Substitutions in a nanobody designed against thioredoxin

The target is thioredoxin: MSFQEPKNLSEFQALINQDKLVIVDFHATWCGPCKLIAPKLKNFAESYTDVVFAKVDVDEVPDVAGEYQVRAMPTIMYFKNGQKLDEVVGANVKSIEDKLKALTA

The starting nanobody, numbered sequentially rather than by an antibody scheme: QVQLQESGGGLVQAGGSLRLSCAASGYTSSIDERAWYRQAPGKEREFVAAISKGGSTKYADSVKGRFTISRDNAKNTVYLQMNSLKPEDTAVYYCAAHVFGPYRAVKYWGQGTQVTVSS

Here is the predicted structure of the unmutated complex.
């Protein structure tokens, strides 16, 4: 299961406007904690097949990171129908899955 | 709580040199790495150079041998010496500061300074 990788704000907005839960991993290549959670997120994508998974490199797509005021990485954001539902800041895998469960129940 | 301000950009002929500066203020003792990025029109922002708190440096392949990152800790300032400039180096140059935590990493950006290299 591959992650969606929007490359600009227009693509990002189209992605989150789905009538499905969209979970977005805001990350950076220099971010050690981001690398620690990446395999866990991949496992979640294999388990939560009705959820759209995406990732945004904050350095490569700064207009999206700026729009959502992302300064700490990783930041995981949850969207549906264009609206931000929740977020987790930091490499807290338990919190990330707890919110996935809550938002898919 | 870190503010960054770039300076030193401008217009220069190909083959010329410029020196960019990035002054940091605020809670600067927490900074683990200082970096330069650049963004040309219509392109993704790209890494240029970084210097760690310990003095280790990294460079993008496209600038190795031409650009040098350095610092003055007394002034909380990092520099980017850009030599043998090419039209391809035309971009807005941004400095960044990275704070590394075991749980999350934080990034601060400057506002950018324009570098234009004429042919």
């Amino acid at each position: 299961m591959s992650f969606q990788e929007p490359k600009n704000l227009s693509e990002f907005q189209a992605l989150i406007n789905q009538d499905k839960l969209v979970i977005v991993d805001f990350h950076a290549t220099w971010c050690g904690p981001c690398k620690l959670i990446a395999p866990k997120l991949k496992n979640f994508a294999e388990s939560y097949t009705d959820v759209v998974f995406a990732k945004v490199d904050v350095d490569e797509v700064p207009d999206v990171a700026g729009e959502y005021q992302v300064r700490a990485m990783p930041t995981i954001m949850y969207f549906k129908n264009g609206q931000k539902l929740d977020e987790v800041v930091g490499a807290n895998v338990k919190s990330i899955e707890d919110k996935l469960k809550a938002l898919t129940a | 709580q870190v503010q960054l301000q770039e300076s030193g950009g401008g217009l220069v002929q190909a083959g010329g040199s410029l020196r960019l500066s990035c002054a940091a203020s605020g809670y600067t003792s927490s900074i683990d790495e200082r970096a330069w990025y650049r963004q040309a029109p219509g392109k993704e922002r790209e890494f240029v150079a970084a210097i760690s708190k310990g003095g280790s440096t990294k460079y993008a392949d496209s600038v190795k041998g031409r650009f040098t990152i350095s610092r003055d800790n007394a002034k909380n300032t990092v520099y980017l010496q850009m030599n043998s400039l090419k039209p391809e180096d035309t971009a807005v140059y941004y400095c960044a500061a990275h704070v590394f935590g075991p749980y999350r990493a934080v990034k601060y950006w400057g506002q950018g300074t324009q570098v234009t290299v004429s042919s």

Every structure here, and every gain, loss or tie, is computed rather than measured.

What does H98R, in the nanobody's CDR3 loop, do to the starting design? It is predicted to destabilize the complex greatly. His98 rests against the target's Trp30, whereas the arginine variant cannot be placed reliably. A long, charged side chain may be a poor stand-in for a compact ring. The start remains the reference, the best design so far, on which each step builds.

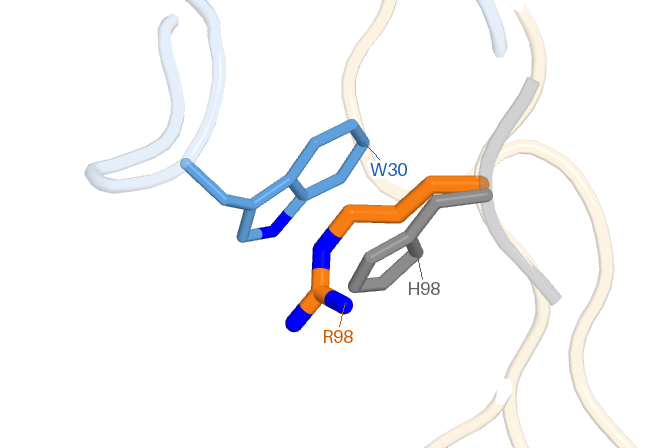
H98R is laid onto the earlier pose beside target Trp30, with the old side chain gray, the new one orange and the target blue. These views use one predicted model apiece and draw its polar contacts as dashes; the text counts only contacts that most of the models share.

How does A105V, further along CDR3, compare? The prediction is roughly a tie, so the reference is unchanged. Ala105 touches the target's Trp30 and Cys31 and makes a backbone hydrogen bond with its Met73. Valine keeps all this and adds packing against target Pro33 and Met73, but the extra contact brings no evident benefit.

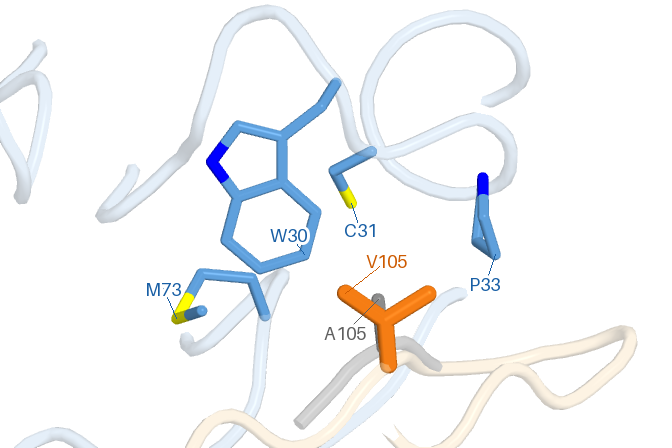
A105V is shown with target Trp30, Cys31, Pro33 and Met73.

What about A105Y at the same position? This variant comes out far behind in the prediction and is dropped. Alanine fits against target Trp30 and Cys31, but with tyrosine no dependable arrangement emerges. A backbone held close to target Met73 probably leaves too little room for an aromatic ring.

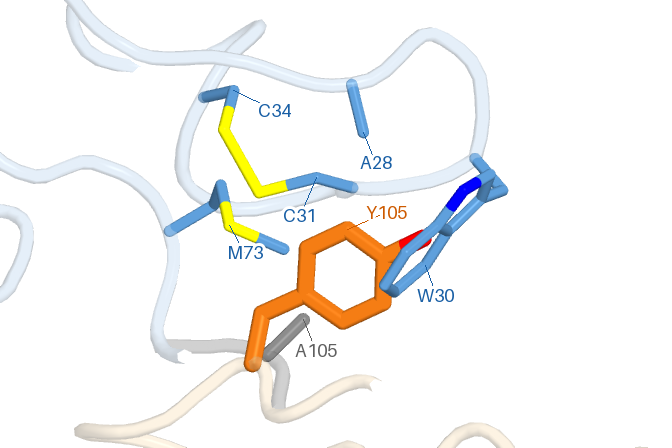
A105Y is overlaid on the earlier pose near target Ala28, Trp30, Cys31, Cys34 and Met73.

What follows when Y103E and A105I enter CDR3 together? The pair is expected to reduce affinity sharply and is not kept. In the reference, Tyr103 lies along target Gly90, Ala91 and Asn92, hydrogen bonding to the latter two, while Ala105 sits by target Trp30 and Cys31. The variant's placement is uncertain. Losing the ring, adding a charge or crowding position 105 could each be responsible.

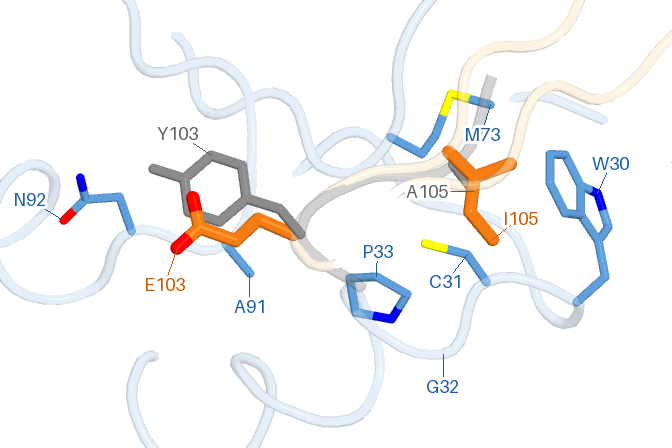
Y103E and A105I are shown with target Trp30 to Pro33, Met73, Ala91 and Asn92.

How do the CDR3 substitutions F100M and V106G fare? Together they are predicted to destabilize the complex severely, and the reference stands. Phe100 normally meets target Trp30, and Val106 lies against target Arg71 and Ala72, but the variant has no trustworthy bound structure. Methionine is more flexible than phenylalanine, and glycine removes a side chain and frees the backbone, so the loop may lose both packing and shape.

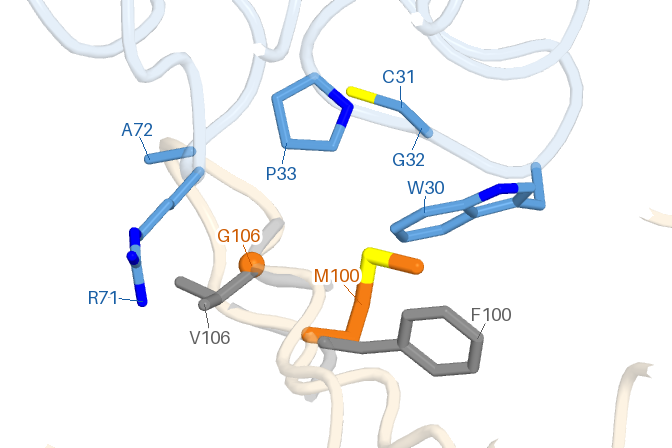
F100M and V106G appear with target Trp30 to Pro33, Arg71 and Ala72.

What is the effect of K107R, which exchanges one positive CDR3 residue for another? It is expected to enhance affinity greatly, and the variant becomes the reference. Like lysine, arginine leans on target Trp30, forms a salt bridge with Asp59 and bonds to the backbone of Arg71. Its flat guanidinium group may suit both the indole ring and the carboxylate better, although the unchanged contacts do not establish this.

The nanobody's framework contacts shift too. Glu44 leaves the like charge of target Glu60 and meets target Pro62 in place of Arg45, while Tyr37 stops packing against target Asp59. Relief of that repulsion may contribute.

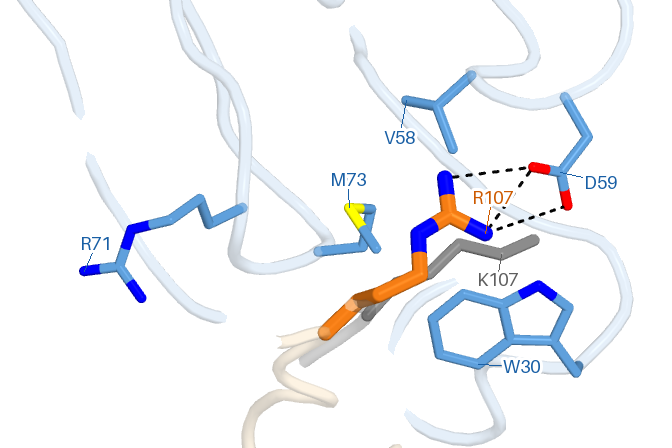
K107R is shown with target Trp30, Val58, Asp59, Arg71 and Met73.

With Arg107 in place, what do F100I and Y103D do in CDR3? The pair comes out ahead in the prediction and is carried forward. Ile100 preserves phenylalanine's contact with target Trp30. Tyr103 in this reference offers only a backbone hydrogen bond to target Ala91; aspartate retains it, adds a further bond to that residue's backbone and touches target Gly90. The nanobody's Arg104 also gains packing and a hydrogen bond with target Val89. Closer engagement of this stretch may explain the gain, but neither substitution can be credited alone.

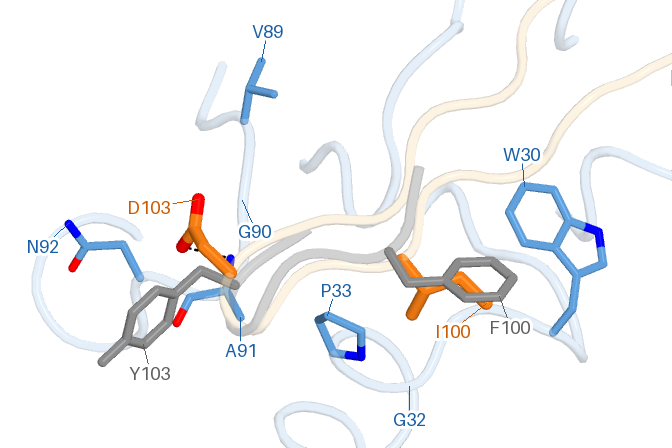
F100I and Y103D are shown with target Trp30, Gly32, Pro33 and Val89 to Asn92.

Where do G101N and R104I, both in CDR3, leave the design? They are predicted to stabilize the complex, and both join the reference. Position 101 only grazes target Pro33, before and after. Isoleucine at 104 trades arginine's contacts with target Val89 for packing against Ala72 and Gly90, while the nanobody's Asp103 loses its Gly90 contact and its extra bond to Ala91. A nonpolar side chain plausibly suits that patch of small residues, though the step does not separate the two substitutions.

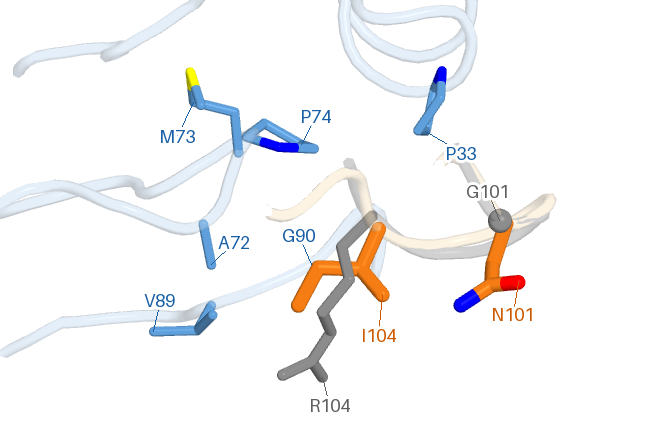
G101N and R104I appear with target Pro33, Ala72, Met73, Pro74, Val89 and Gly90.

What happens when H98W puts a larger ring into CDR3? A large reduction in affinity is expected, so histidine stays. Tryptophan contacts target Met73 instead of Trp30. Elsewhere, the nanobody's Arg107, Val106 and Glu44 lose their packing against target Trp30, Ala72 and Pro62 respectively, though its Ile104 reaches target Val89. The bulkier ring appears to unsettle its neighbours.

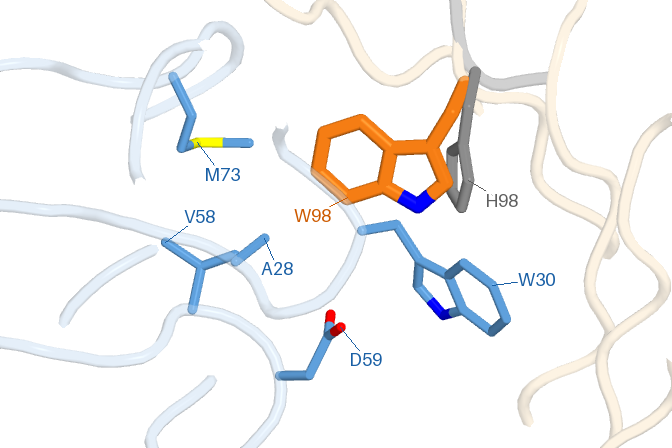
H98W is shown with target Ala28, Trp30, Val58, Asp59 and Met73.

How does the design respond to E33W in CDR1 combined with I100F in CDR3? It falls far behind in the prediction, and neither is retained. The nanobody's Glu33 only brushes target Trp30, while Ile100 packs against it; the variant yields no convincing placement. Since earlier references accommodate Phe100, crowding by the new tryptophan is a reasonable suspicion, but it is not tested alone.

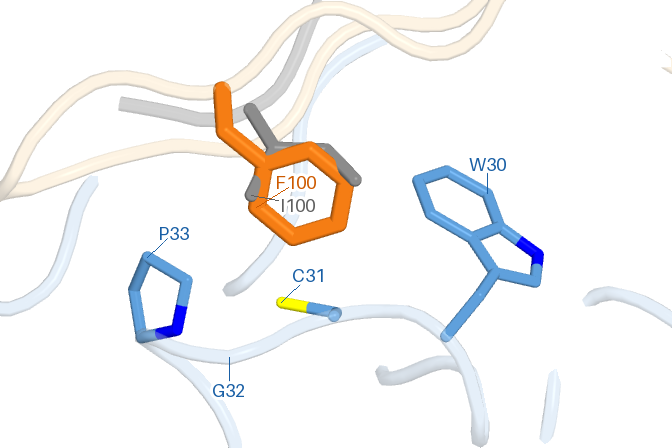
I100F is shown with target Trp30, Cys31, Gly32 and Pro33.

What does R107K, a return to the original CDR3 lysine, do now? It is predicted to destabilize the complex markedly, so arginine remains. Lysine keeps the same contacts with target Trp30, Asp59 and Arg71, and only the contact between framework Glu44 and target Pro62 disappears. That hardly explains so large a difference, but the preference for arginine now holds in both directions.

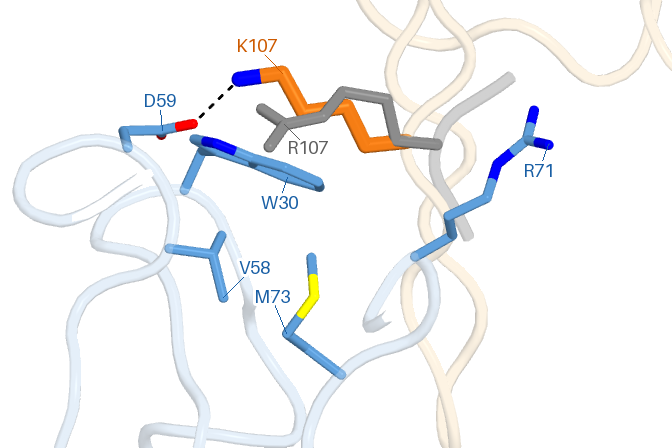
R107K appears with target Trp30, Val58, Asp59, Arg71 and Met73.

How does H98L, an aliphatic option for this CDR3 position, perform? It comes out far behind in the prediction and is set aside. Leucine touches target Trp30 just as histidine does, so the contacts offer no explanation. Taken with the arginine and tryptophan results, this suggests that histidine's particular combination of small size, flatness and polarity matters.

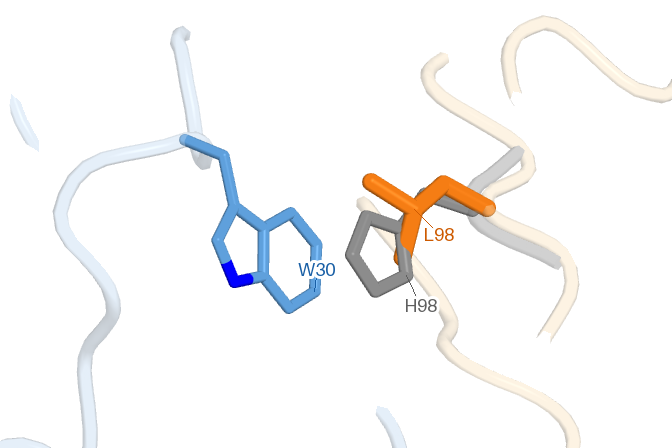
H98L is shown beside target Trp30.

What comes of pairing N101D with R107M in CDR3? Affinity is expected to fall steeply, and the reference holds. The nanobody adopts a different pose, in which Asp101 has no lasting contact to replace asparagine's light touch on target Pro33. Met107 lies against target Trp30 and Cys31, bonds to the backbone of Met73 rather than Arg71, and cannot form the salt bridge to Asp59. Losing that anchor is a likely cause, though the new aspartate may share responsibility.

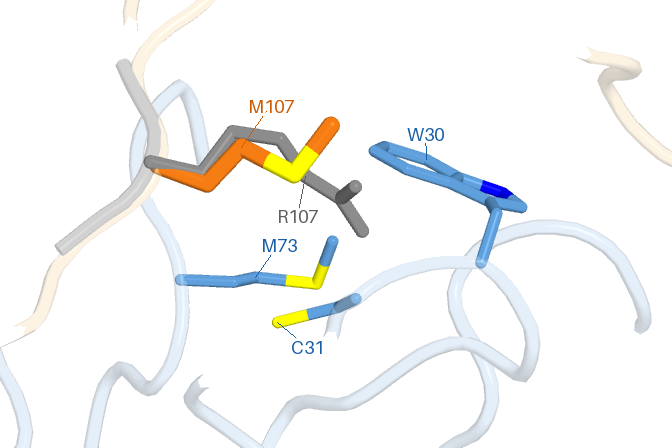
R107M is shown with target Trp30, Cys31 and Met73, with the old binder laid onto the new pose.

What does A105V do in the present CDR3? Here it is predicted to destabilize the complex strongly, and alanine is kept. Valine preserves the contacts with target Trp30, Cys31 and Met73 and adds Pro33. However, the nanobody's Ile100 loses target Trp30, while its Ile104 gains target Val89. Because the same substitution is neutral in the starting design, tolerance for bulk here seems to depend on the rest of the loop.

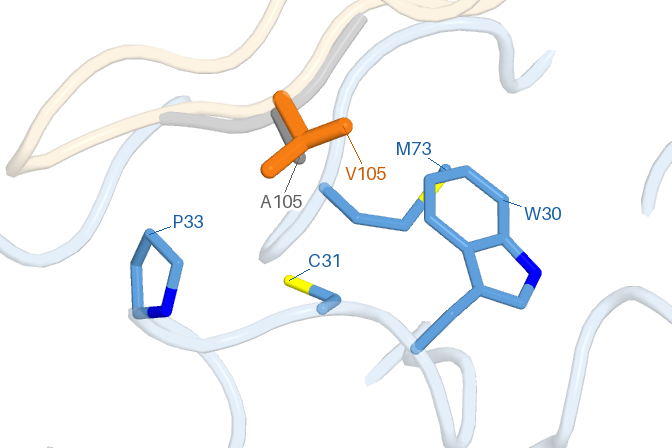
A105V appears with target Trp30, Cys31, Pro33 and Met73.

How do I100R and R107G, again in CDR3, compare with the reference? They trail it by a wide margin in the prediction and are discarded. Ile100 and Arg107 both contact target Trp30, and Arg107 also pairs with target Asp59; without them, the nanobody has no well-defined position. Putting a charge at a nonpolar contact and deleting the salt-bridging side chain could both contribute.

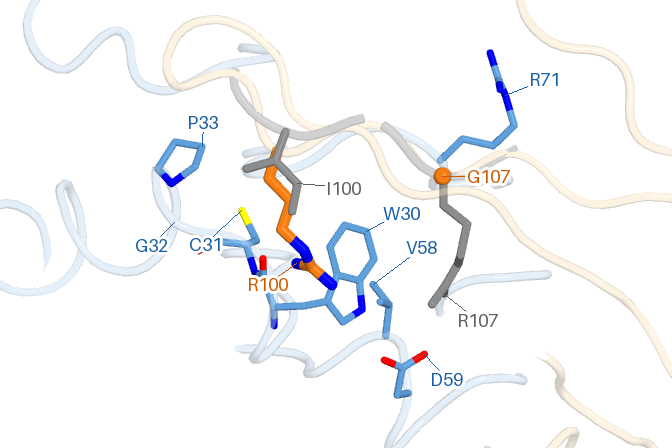
I100R and R107G are overlaid on the earlier pose with target Trp30 to Pro33, Val58, Asp59 and Arg71.

What results from I104P in the middle of CDR3? It is expected to reduce affinity substantially, so isoleucine stays. Proline still touches target Ala72 but exchanges Gly90 for Val89. The nanobody's Asp103 loses its backbone-to-backbone bond with target Ala91, despite gaining another bond there and contacts with Pro33 and Gly90, and its Ala105 parts from target Trp30. Proline's constrained backbone probably distorts the loop on both sides.

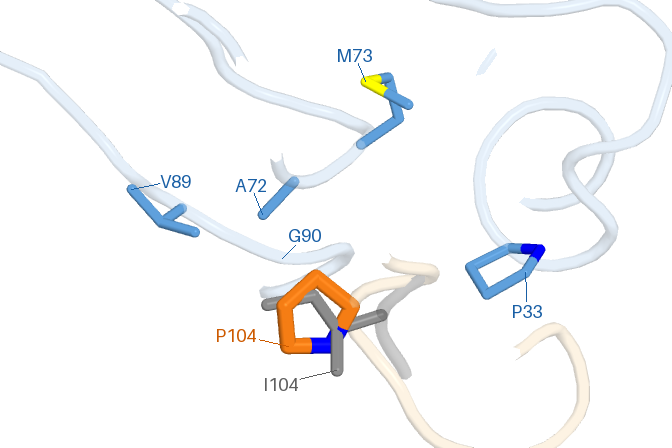
I104P is shown with target Pro33, Ala72, Met73, Val89 and Gly90.

The best design overall carries F100I, G101N, Y103D, R104I and K107R. It comes out far ahead of the start in the prediction, with a confidently modelled interface.

Its sequence is: QVQLQESGGGLVQAGGSLRLSCAASGYTSSIDERAWYRQAPGKEREFVAAISKGGSTKYADSVKGRFTISRDNAKNTVYLQMNSLKPEDTAVYYCAAHVINPDIAVRYWGQGTQVTVSS

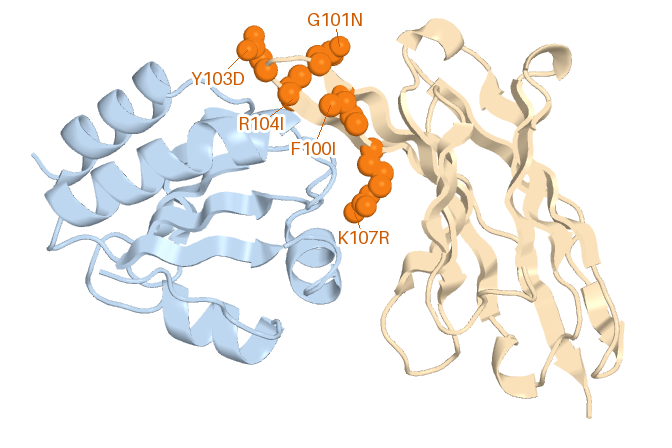
The whole final complex shows thioredoxin in pale blue and the nanobody in pale orange, with side chains that differ from the start as orange spheres.

Against thioredoxin, the predictions favor a CDR3 that gathers His98, Ile100, Ala105 and Arg107 around the target's Trp30, while the backbone at positions 103, 105 and 107 hydrogen bonds to target Ala91, Met73 and Arg71 respectively. The clearest preferences are arginine at 107, paired with target Asp59, histidine at 98 and a small residue at 105. Nonpolar Ile104 and Val106 cover target Ala72, with Ile104 also reaching Gly90. Ile100, Asn101, Asp103 and Ile104 all arrive in paired substitutions, so their individual contributions are less certain. Framework Glu44 adds contact with target Pro62 and Asp63, though it shares the latter's negative charge.

The predictions disfavor replacing His98, adding bulk at 105, placing proline at 104 and giving up Arg107, even for lysine. Glycine at 106 or 107 also fares poorly, though each is seen only alongside another substitution. Overall, they favor side chains that preserve the loop's backbone bonds and its fit around target Trp30 over those that merely touch more of the surface.